Scientist: A phenylalanine sits between a lysine and a glutamate in a loop of our target, a translation initiation inhibitor from Hexamitidae. The binder is a nanobody, numbered sequentially along its chain.

The target reads: MPTPTFLVCPDVVKFENVGQIAVVNGMVYLGGSVGIDKSGTLHKTLEEQTRQTFDNIRKCLEYANSGLDCIVSLNIFLSTSLSDSEEARFNELYREVFCTPATRPCRCCVRAQLQEGLLVEVVNVVAAQK

The starting nanobody reads: QVQLQESGGGLVQPGGSLRLSCAASGSVSSIDFIGWYRQPPGKQREWVATIFRDGSTNYADSVKGRFAISRDNAKNTVYLQMNDLKPEDTAVYYCNAMEGYRQSWGQGTQVTVSS

In silico complex, binder last:
Amino acid sequence: MPTPTFLVCPDVVKFENVGQIAVVNGMVYLGGSVGIDKSGTLHKTLEEQTRQTFDNIRKCLEYANSGLDCIVSLNIFLSTSLSDSEEARFNELYREVFCTPATRPCRCCVRAQLQEGLLVEVVNVVAAQK
Amino acid sequence: QVQLQESGGGLVQPGGSLRLSCAASGSVSSIDFIGWYRQPPGKQREWVATIFRDGSTNYADSVKGRFAISRDNAKNTVYLQMNDLKPEDTAVYYCNAMEGYRQSWGQGTQVTVSS
């Protein structure tokens, strides 16, 4: 029975209750990712939070011998506070991160009431190891 | 919930030192990290330093080598030792605790560096 290996990327903030990176059977699983940088600061704008969130994901995946181009699936929670134009802007940024349409990850995106100040949270990132 | 109380602010001459304290109470075992922020007069709040649960620290470039963040777990208190103070360090200093994604802020303590 395979047992997961848990890793902590030194360049991404670690939360006590959250396994950050798990590796098992050549697959990488990430804990929830938000727009908090390694200083512990939550960025204020949707654009800043989105870019920081995917930078955190990239760093965690690369630390586990994976990458953004190896993501199989992810889920996106957008704050219920966002307007339709803000969601459209998020999707523009998302397409910059995943710039090859044919290989974009399997995706589910919903609105959720997030903790105060959070505008986006990317959860259930699953990626293949390289 | 976590409650935070800052203390130790005051008036100091350039080149002087101060030590700020941030006493935490409530659900302190749940804190992931504590940071210091400052708001200079007429400016936006800016990050100063953070201490994480494992004891590691990070500093803003503007304070590296002059400020030191530390923790006394027995007292549930985080300290900011500020040395070689300059007029641009004048600000209200706030501590912030992160518990999961929940933030708690103290009320602030004034630091004034002036001749």
């Amino acid at each position: 029975m395979p047992t997961p290996t848990f890793l902590v990327c030194p360049d991404v903030v670690k939360f006590e209750n959250v396994g950050q990176i798990a590796v098992v059977n050549g697959m990488v699983y990430l804990g929830g990712s938000v727009g908090i940088d390694k200083s512990g600061t939550l960025h204020k704008t949707l654009e800043e939070q989105t870019r920081q969130t995917f930078d955190n994901i990239r760093k965690c995946l690369e630390y586990a011998n994976s990458g953004l181009d190896c993501i199989v699936s992810l889920n996106i929670f957008l704050s219920t506070s966002l307007s339709d134009s803000e969601e459209a802007r998020f999707n523009e940024l998302y397409r910059e991160v995943f710039c090859t349409p044919a290989t974009r990850p399997c995706r589910c995106c919903v609105r959720a009431q997030l903790q105060e100040g959070l505008l986006v949270e990317v959860v259930n990132v699953v990626a293949a190891q390289k | 919930q976590v409650q935070l109380q800052e203390s130790g602010g005051g008036l100091v001459q350039p080149g002087g030192s101060l030590r700020l304290s941030c006493a935490a109470s409530g659900s302190v075992s749940s804190i992931d990290f504590i940071g210091w922020y400052r708001q200079p007069p007429g400016k936006q709040r800016e990050w100063v330093a953070t201490i994480f649960r494992d004891g590691s620290t990070n500093y803003a470039d503007s304070v590296k080598g002059r400020f030191a963040i530390s923790r006394d777990n027995a007292k549930n208190t985080v300290y900011l030792q500020m040395n070689d103070l300059k007029p641009e360090d004048t600000a209200v200093y706030y501590c912030n605790a992160m518990e999961g994604y929940r933030q708690s802020w103290g009320q602030g303590t004034q630091v004034t560096v002036s001749s």

How does it approach that residue, Phe15?

Colleague: Its Asp32, Phe33 and Tyr101 all lie against it, while its framework and CDR2 reach the target's Lys38 to Thr41. Every structure and every effect on binding here is computed, not measured.

Scientist: What does methionine in place of Gln103, in CDR3, do?

Colleague: The variant is predicted to bind much more weakly. Glutamine only grazes target Leu42, which hardly explains why the methionine version has no reliable placement.

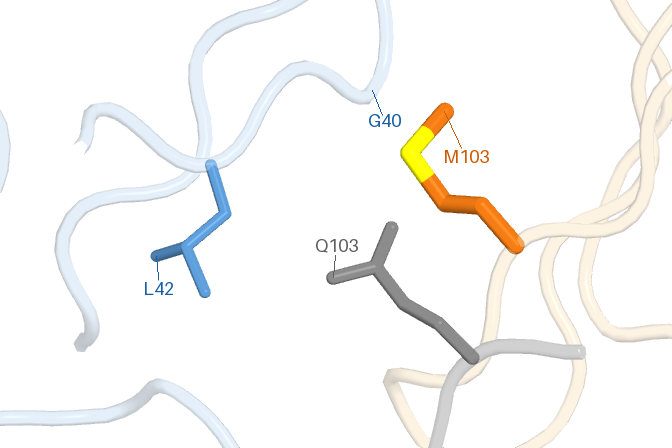
Methionine in place of Gln103 near target Gly40 and Leu42, with the old side chain gray, the new one orange and target residues blue. The close-ups each come from a single predicted structure, whose polar contacts are dashed; the description keeps to bonds found in a majority of the models.

Scientist: And serine in place of both Tyr101 and Arg102?

Colleague: Predicted binding is much weaker, with no dependable pose. Tyr101 covers target Phe15, Val34, Ile36, Gln115 and Leu118, whereas Arg102 just brushes Gln115. Losing the ring on that largely hydrophobic patch is the likelier cause, though the replacements come together.

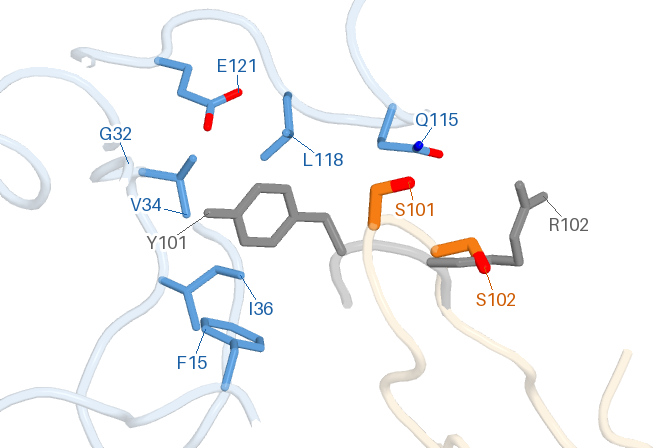
Serines in place of Tyr101 and Arg102, overlaid on the earlier pose near target Phe15, Ile36 and Gln115.

Scientist: How about leucine in place of Thr50, in CDR2?

Colleague: This is predicted to bind more tightly and becomes the incumbent, the design to beat. Threonine hydrogen-bonds to the backbone of target Ser39; leucine rests against that residue, perhaps filling the space better. The binder's Tyr37 shifts its hydrogen bond from Thr41 to the Ser39 backbone. Its Asp54 gains a salt bridge to Lys14, while its Arg53 loses one to Glu16.

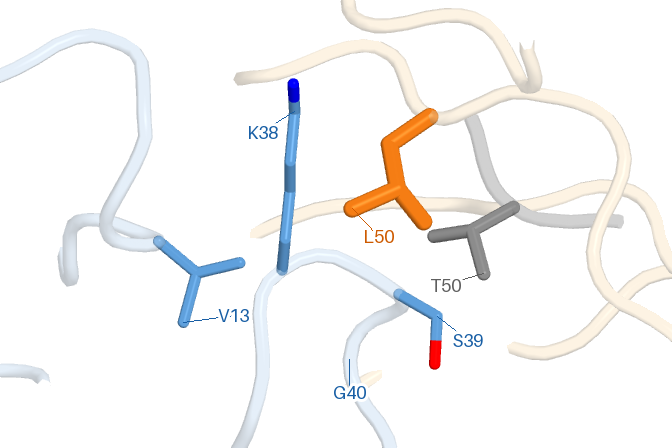
Leucine in place of Thr50, beside target Lys38, Ser39 and Gly40.

Scientist: Tryptophan in place of Asn58 in CDR2, with threonine in place of Gln103?

Colleague: The pair is predicted to bind more tightly, and both carry forward. Asparagine scarcely reaches target Pro10 and Lys38, but tryptophan spreads across Pro10, Asp11, Val12, Val13 and Lys38. Threonine gives up the hydrogen bond that Gln103 makes in the incumbent to the target's Gly40 backbone. Elsewhere, binder Met98 gains contact with Phe15 and Ile36, and Tyr101 bonds to Glu121. The broad indole ring plausibly drives the gain, but it isn't tested alone.

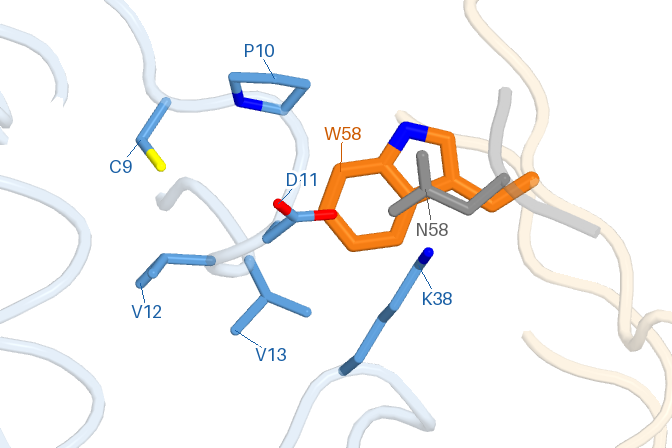
Tryptophan in place of Asn58, alongside target Pro10 to Val13 and Lys38.

Scientist: What follows from histidine in place of Tyr101?

Colleague: Much weaker predicted binding, and an uncertain pose. Tyrosine covers its patch while hydrogen-bonding to target Glu121 and, through its backbone, to Gln115. A smaller, more polar ring probably cannot both cover the patch and reach the glutamate.

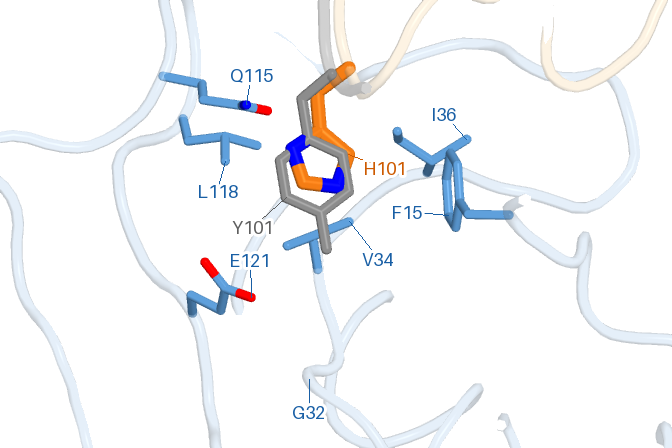
Histidine in place of Tyr101, among target Phe15, Ile36, Leu118 and Glu121.

Scientist: And tryptophan in place of Phe52, in CDR2?

Colleague: It is predicted to bind far more weakly. Phenylalanine fits against target Val13 and Lys14, whereas the variant finds no convincing arrangement. The larger ring may not have room.

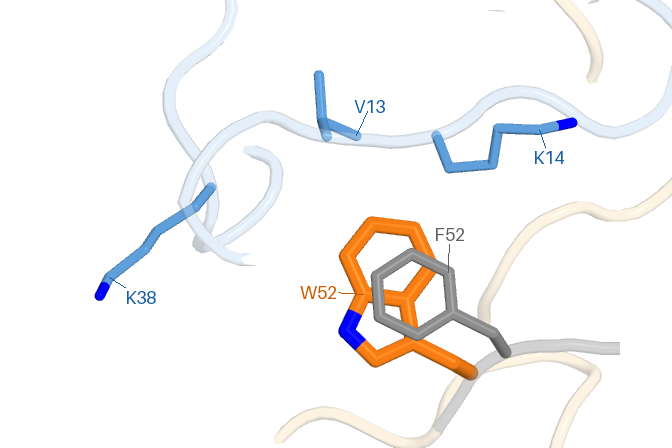
Tryptophan in place of Phe52, near target Val13, Lys14 and Lys38.

Scientist: Tyrosine in place of Leu50?

Colleague: Again the prediction is much weaker binding, without a trustworthy pose. The space leucine occupies against target Ser39 may be too tight for a rigid aromatic ring.

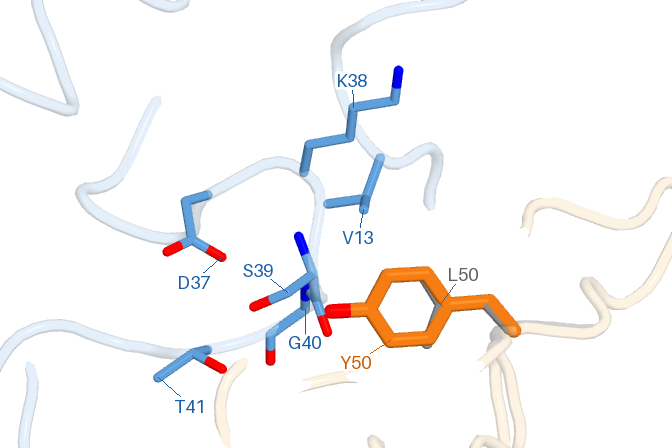
Tyrosine in place of Leu50, overlaid on the earlier pose near target Lys38 to Thr41.

Scientist: What about leucine in place of Asp54, in CDR2, with asparagine in place of Tyr101?

Colleague: Together they are predicted to bind much more weakly, and the placement becomes unreliable. Leucine cannot keep aspartate's salt bridge to target Lys14, and asparagine lacks the ring that covers Phe15 and Ile36. Either loss could matter.

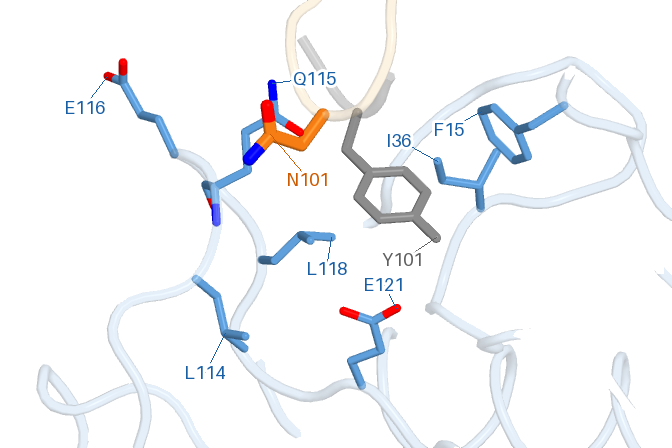
Asparagine in place of Tyr101, overlaid on the earlier pose near target Phe15, Gln115 and Leu118.

Scientist: Serine in place of Asp32, in CDR1, with threonine in place of Tyr101?

Colleague: Binding is expected to be far weaker, with no settled pose. Asp32 lies on target Phe15 and hydrogen-bonds to the Glu16 backbone, while Tyr101 also touches Phe15. Shortening both may strip that residue of its cover, though their shares can't be separated.

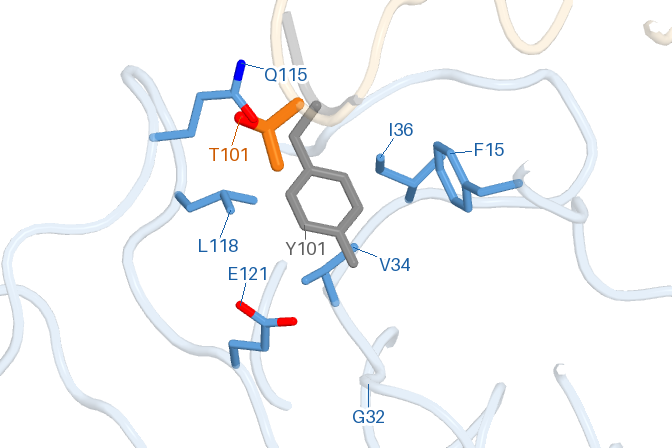
Threonine in place of Tyr101, overlaid on the earlier pose near target Phe15, Val34 and Ile36.

Scientist: How does tyrosine in place of Arg53, in CDR2, fare?

Colleague: It is predicted to bind much more tightly and takes over as incumbent. Arginine touches only target Glu16, with no salt bridge in the preceding design. Tyrosine lies along Lys14, Phe15 and Glu16. Even charged residues have nonpolar stems, which a flat ring can presumably cover.

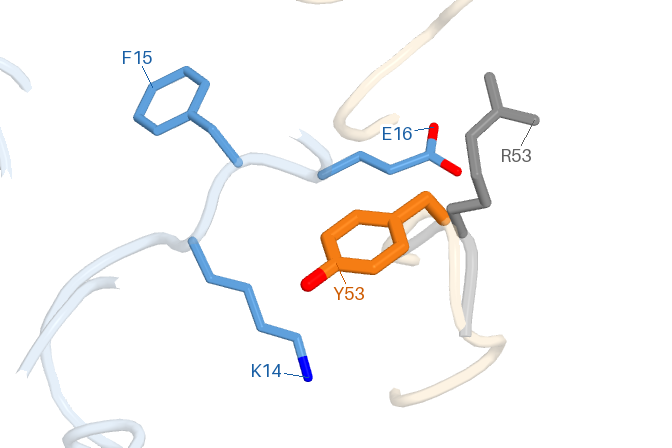
Tyrosine in place of Arg53, beside target Lys14, Phe15 and Glu16.

Scientist: Suppose we take arginine in place of Tyr53 and asparagine in place of Trp58?

Colleague: That double reversal is predicted to bind much more weakly. Arginine forms a salt bridge to target Glu16 but leaves Lys14 and Phe15. Asparagine offers a hydrogen bond to the target's Pro10 backbone instead of tryptophan's wide contact, and binder Met98 loses Ile36. The polar bonds apparently don't repay the lost surface.

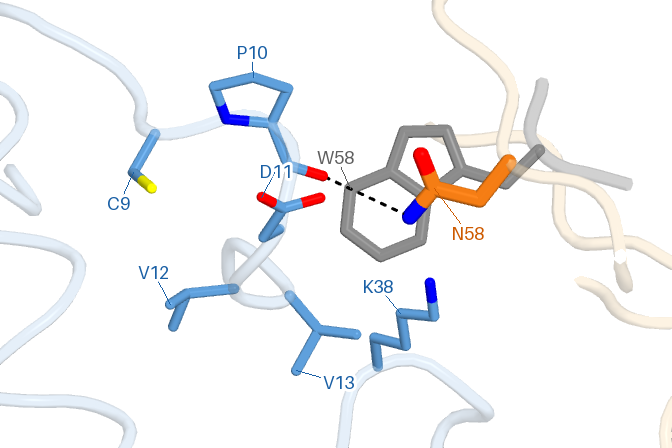
Asparagine in place of Trp58, alongside target Pro10 to Val13 and Lys38.

Scientist: Glycine in place of Leu50, with lysine in place of Arg102?

Colleague: Predicted binding is far weaker. Neither new residue keeps a steady contact, so leucine's hold on target Ser39 and arginine's light touch on Gln115 both go. Binder Phe33 loses Val13 and Phe15, and binder Asp32 comes near the like-charged Glu16. A gap at position 50 may let the interface shift, though lysine could contribute.

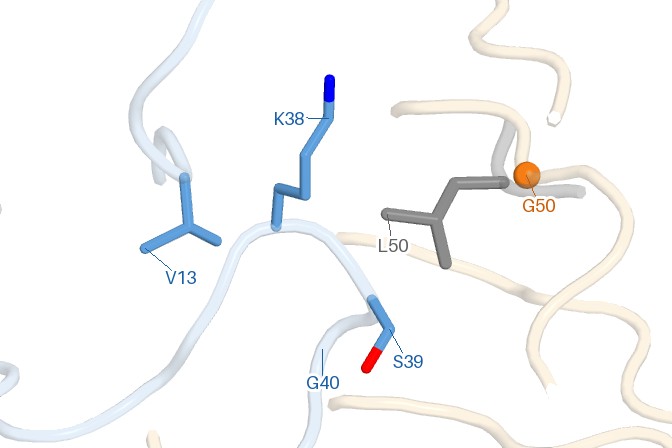
Glycine in place of Leu50, near target Val13 and Lys38 to Gly40.

Scientist: And threonine in place of Asp32, on its own?

Colleague: This is predicted to bind much more weakly. Threonine still touches target Phe15 but drops the hydrogen bond to the Glu16 backbone. Binder Phe33 also loses Phe15, and Leu50 loses Ser39, suggesting that the bond helps seat the nanobody.

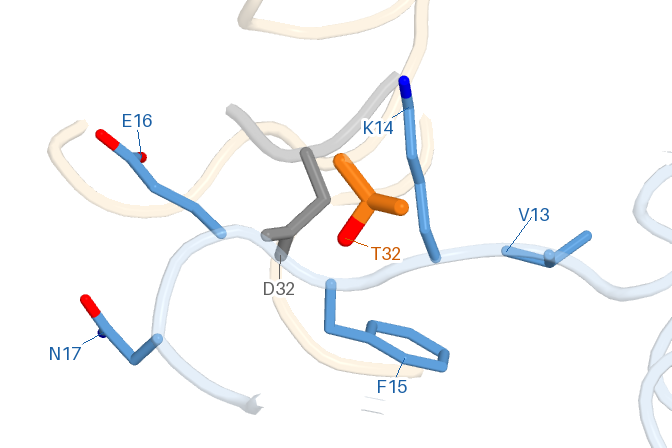
Threonine in place of Asp32, beside target Phe15, Glu16 and Asn17.

Scientist: Methionine in place of Tyr53?

Colleague: Weaker binding is predicted. Like arginine, methionine reaches only target Glu16, and binder Ser56 loses its hydrogen bond to Lys14. A flexible hydrophobic chain seems a poor substitute for a flat ring here.

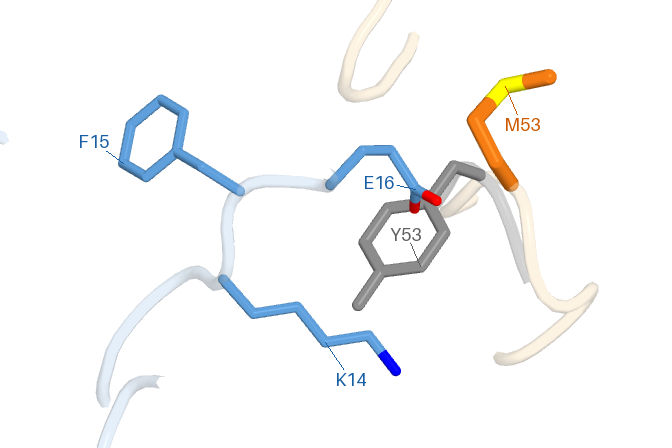
Methionine in place of Tyr53, beside target Lys14, Phe15 and Glu16.

Scientist: What does tyrosine in place of Phe52 do?

Colleague: The variant is predicted to bind more weakly. It keeps target Lys14 but loses Val13, and binder Leu50 slips off Ser39. As with tryptophan, extra bulk may disturb a close fit.

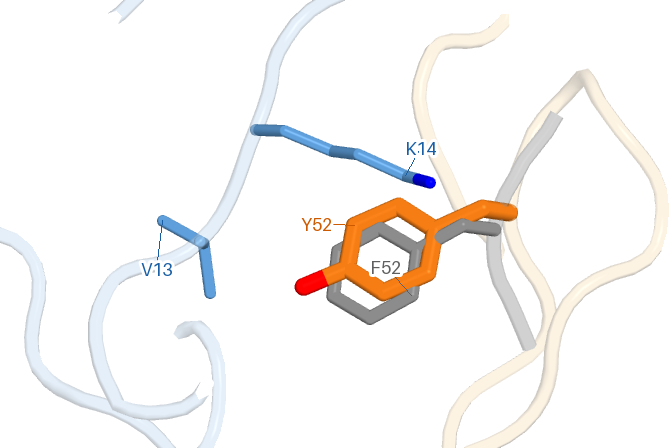
Tyrosine in place of Phe52, near target Val13 and Lys14.

Scientist: And asparagine in place of Tyr101, by itself?

Colleague: It is predicted to bind more weakly than the incumbent. Asparagine hydrogen-bonds to target Gln115 and touches Leu118, but abandons Phe15, Val34, Ile36 and the bond to Glu121. A pose survives this time, though both the presence of Asp54 and the newer Tyr53 distinguish it from the earlier asparagine variant.

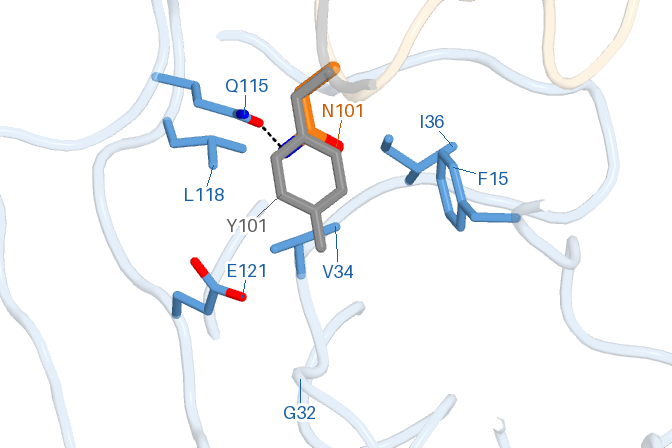
Asparagine in place of Tyr101, among target Phe15, Ile36, Gln115 and Leu118.

Scientist: Arginine in place of Leu50?

Colleague: Predicted binding is much weaker. Arginine keeps the contact with target Ser39 and adds hydrogen bonds to the backbones of Lys38 and Ser39. Yet binder Phe33 loses Phe15, and Trp58 loses Asp11. Fitting in a long, charged chain probably displaces its neighbours.

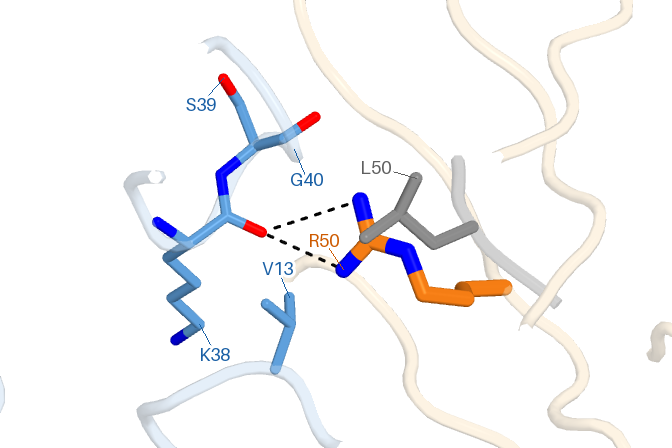
Arginine in place of Leu50, near target Val13 and Lys38 to Gly40.

Scientist: Which design comes out best overall?

Colleague: The one carrying Leu50, Tyr53, Trp58 and Thr103. It has a confidently modelled interface and is predicted to bind much more tightly than the start.

Its sequence is: QVQLQESGGGLVQPGGSLRLSCAASGSVSSIDFIGWYRQPPGKQREWVALIFYDGSTWYADSVKGRFAISRDNAKNTVYLQMNDLKPEDTAVYYCNAMEGYRTSWGQGTQVTVSS

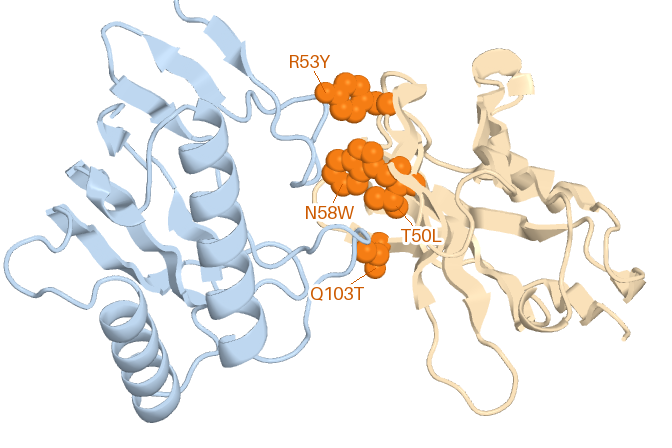
The final complex, with the target pale blue, the binder pale orange and side chains that differ from the start as orange spheres.

Scientist: So what does this target want from a binder?

Colleague: The predictions favor broad aromatic contact around its Phe15 loop. That means tyrosine at binder position 101, covering the hydrophobic patch and reaching Glu121, and tyrosine at 53, along Lys14 to Glu16. Tryptophan at 58 probably helps over Pro10 to Val13. The closer fits favor phenylalanine at 52 against Val13, leucine at 50 against Ser39, and aspartate at 32 for the Glu16 backbone. Binder Phe33 on Phe15 and Asp54 paired with Lys14 also belong to this interface, though neither is tested alone.

Avoid smaller side chains at 101, larger rings at 52, and aromatic or long charged residues at 50, probably glycine too. Methionine at 103 also fares badly, for unclear reasons. In these predictions, a new hydrogen bond or salt bridge seldom makes up for lost packing.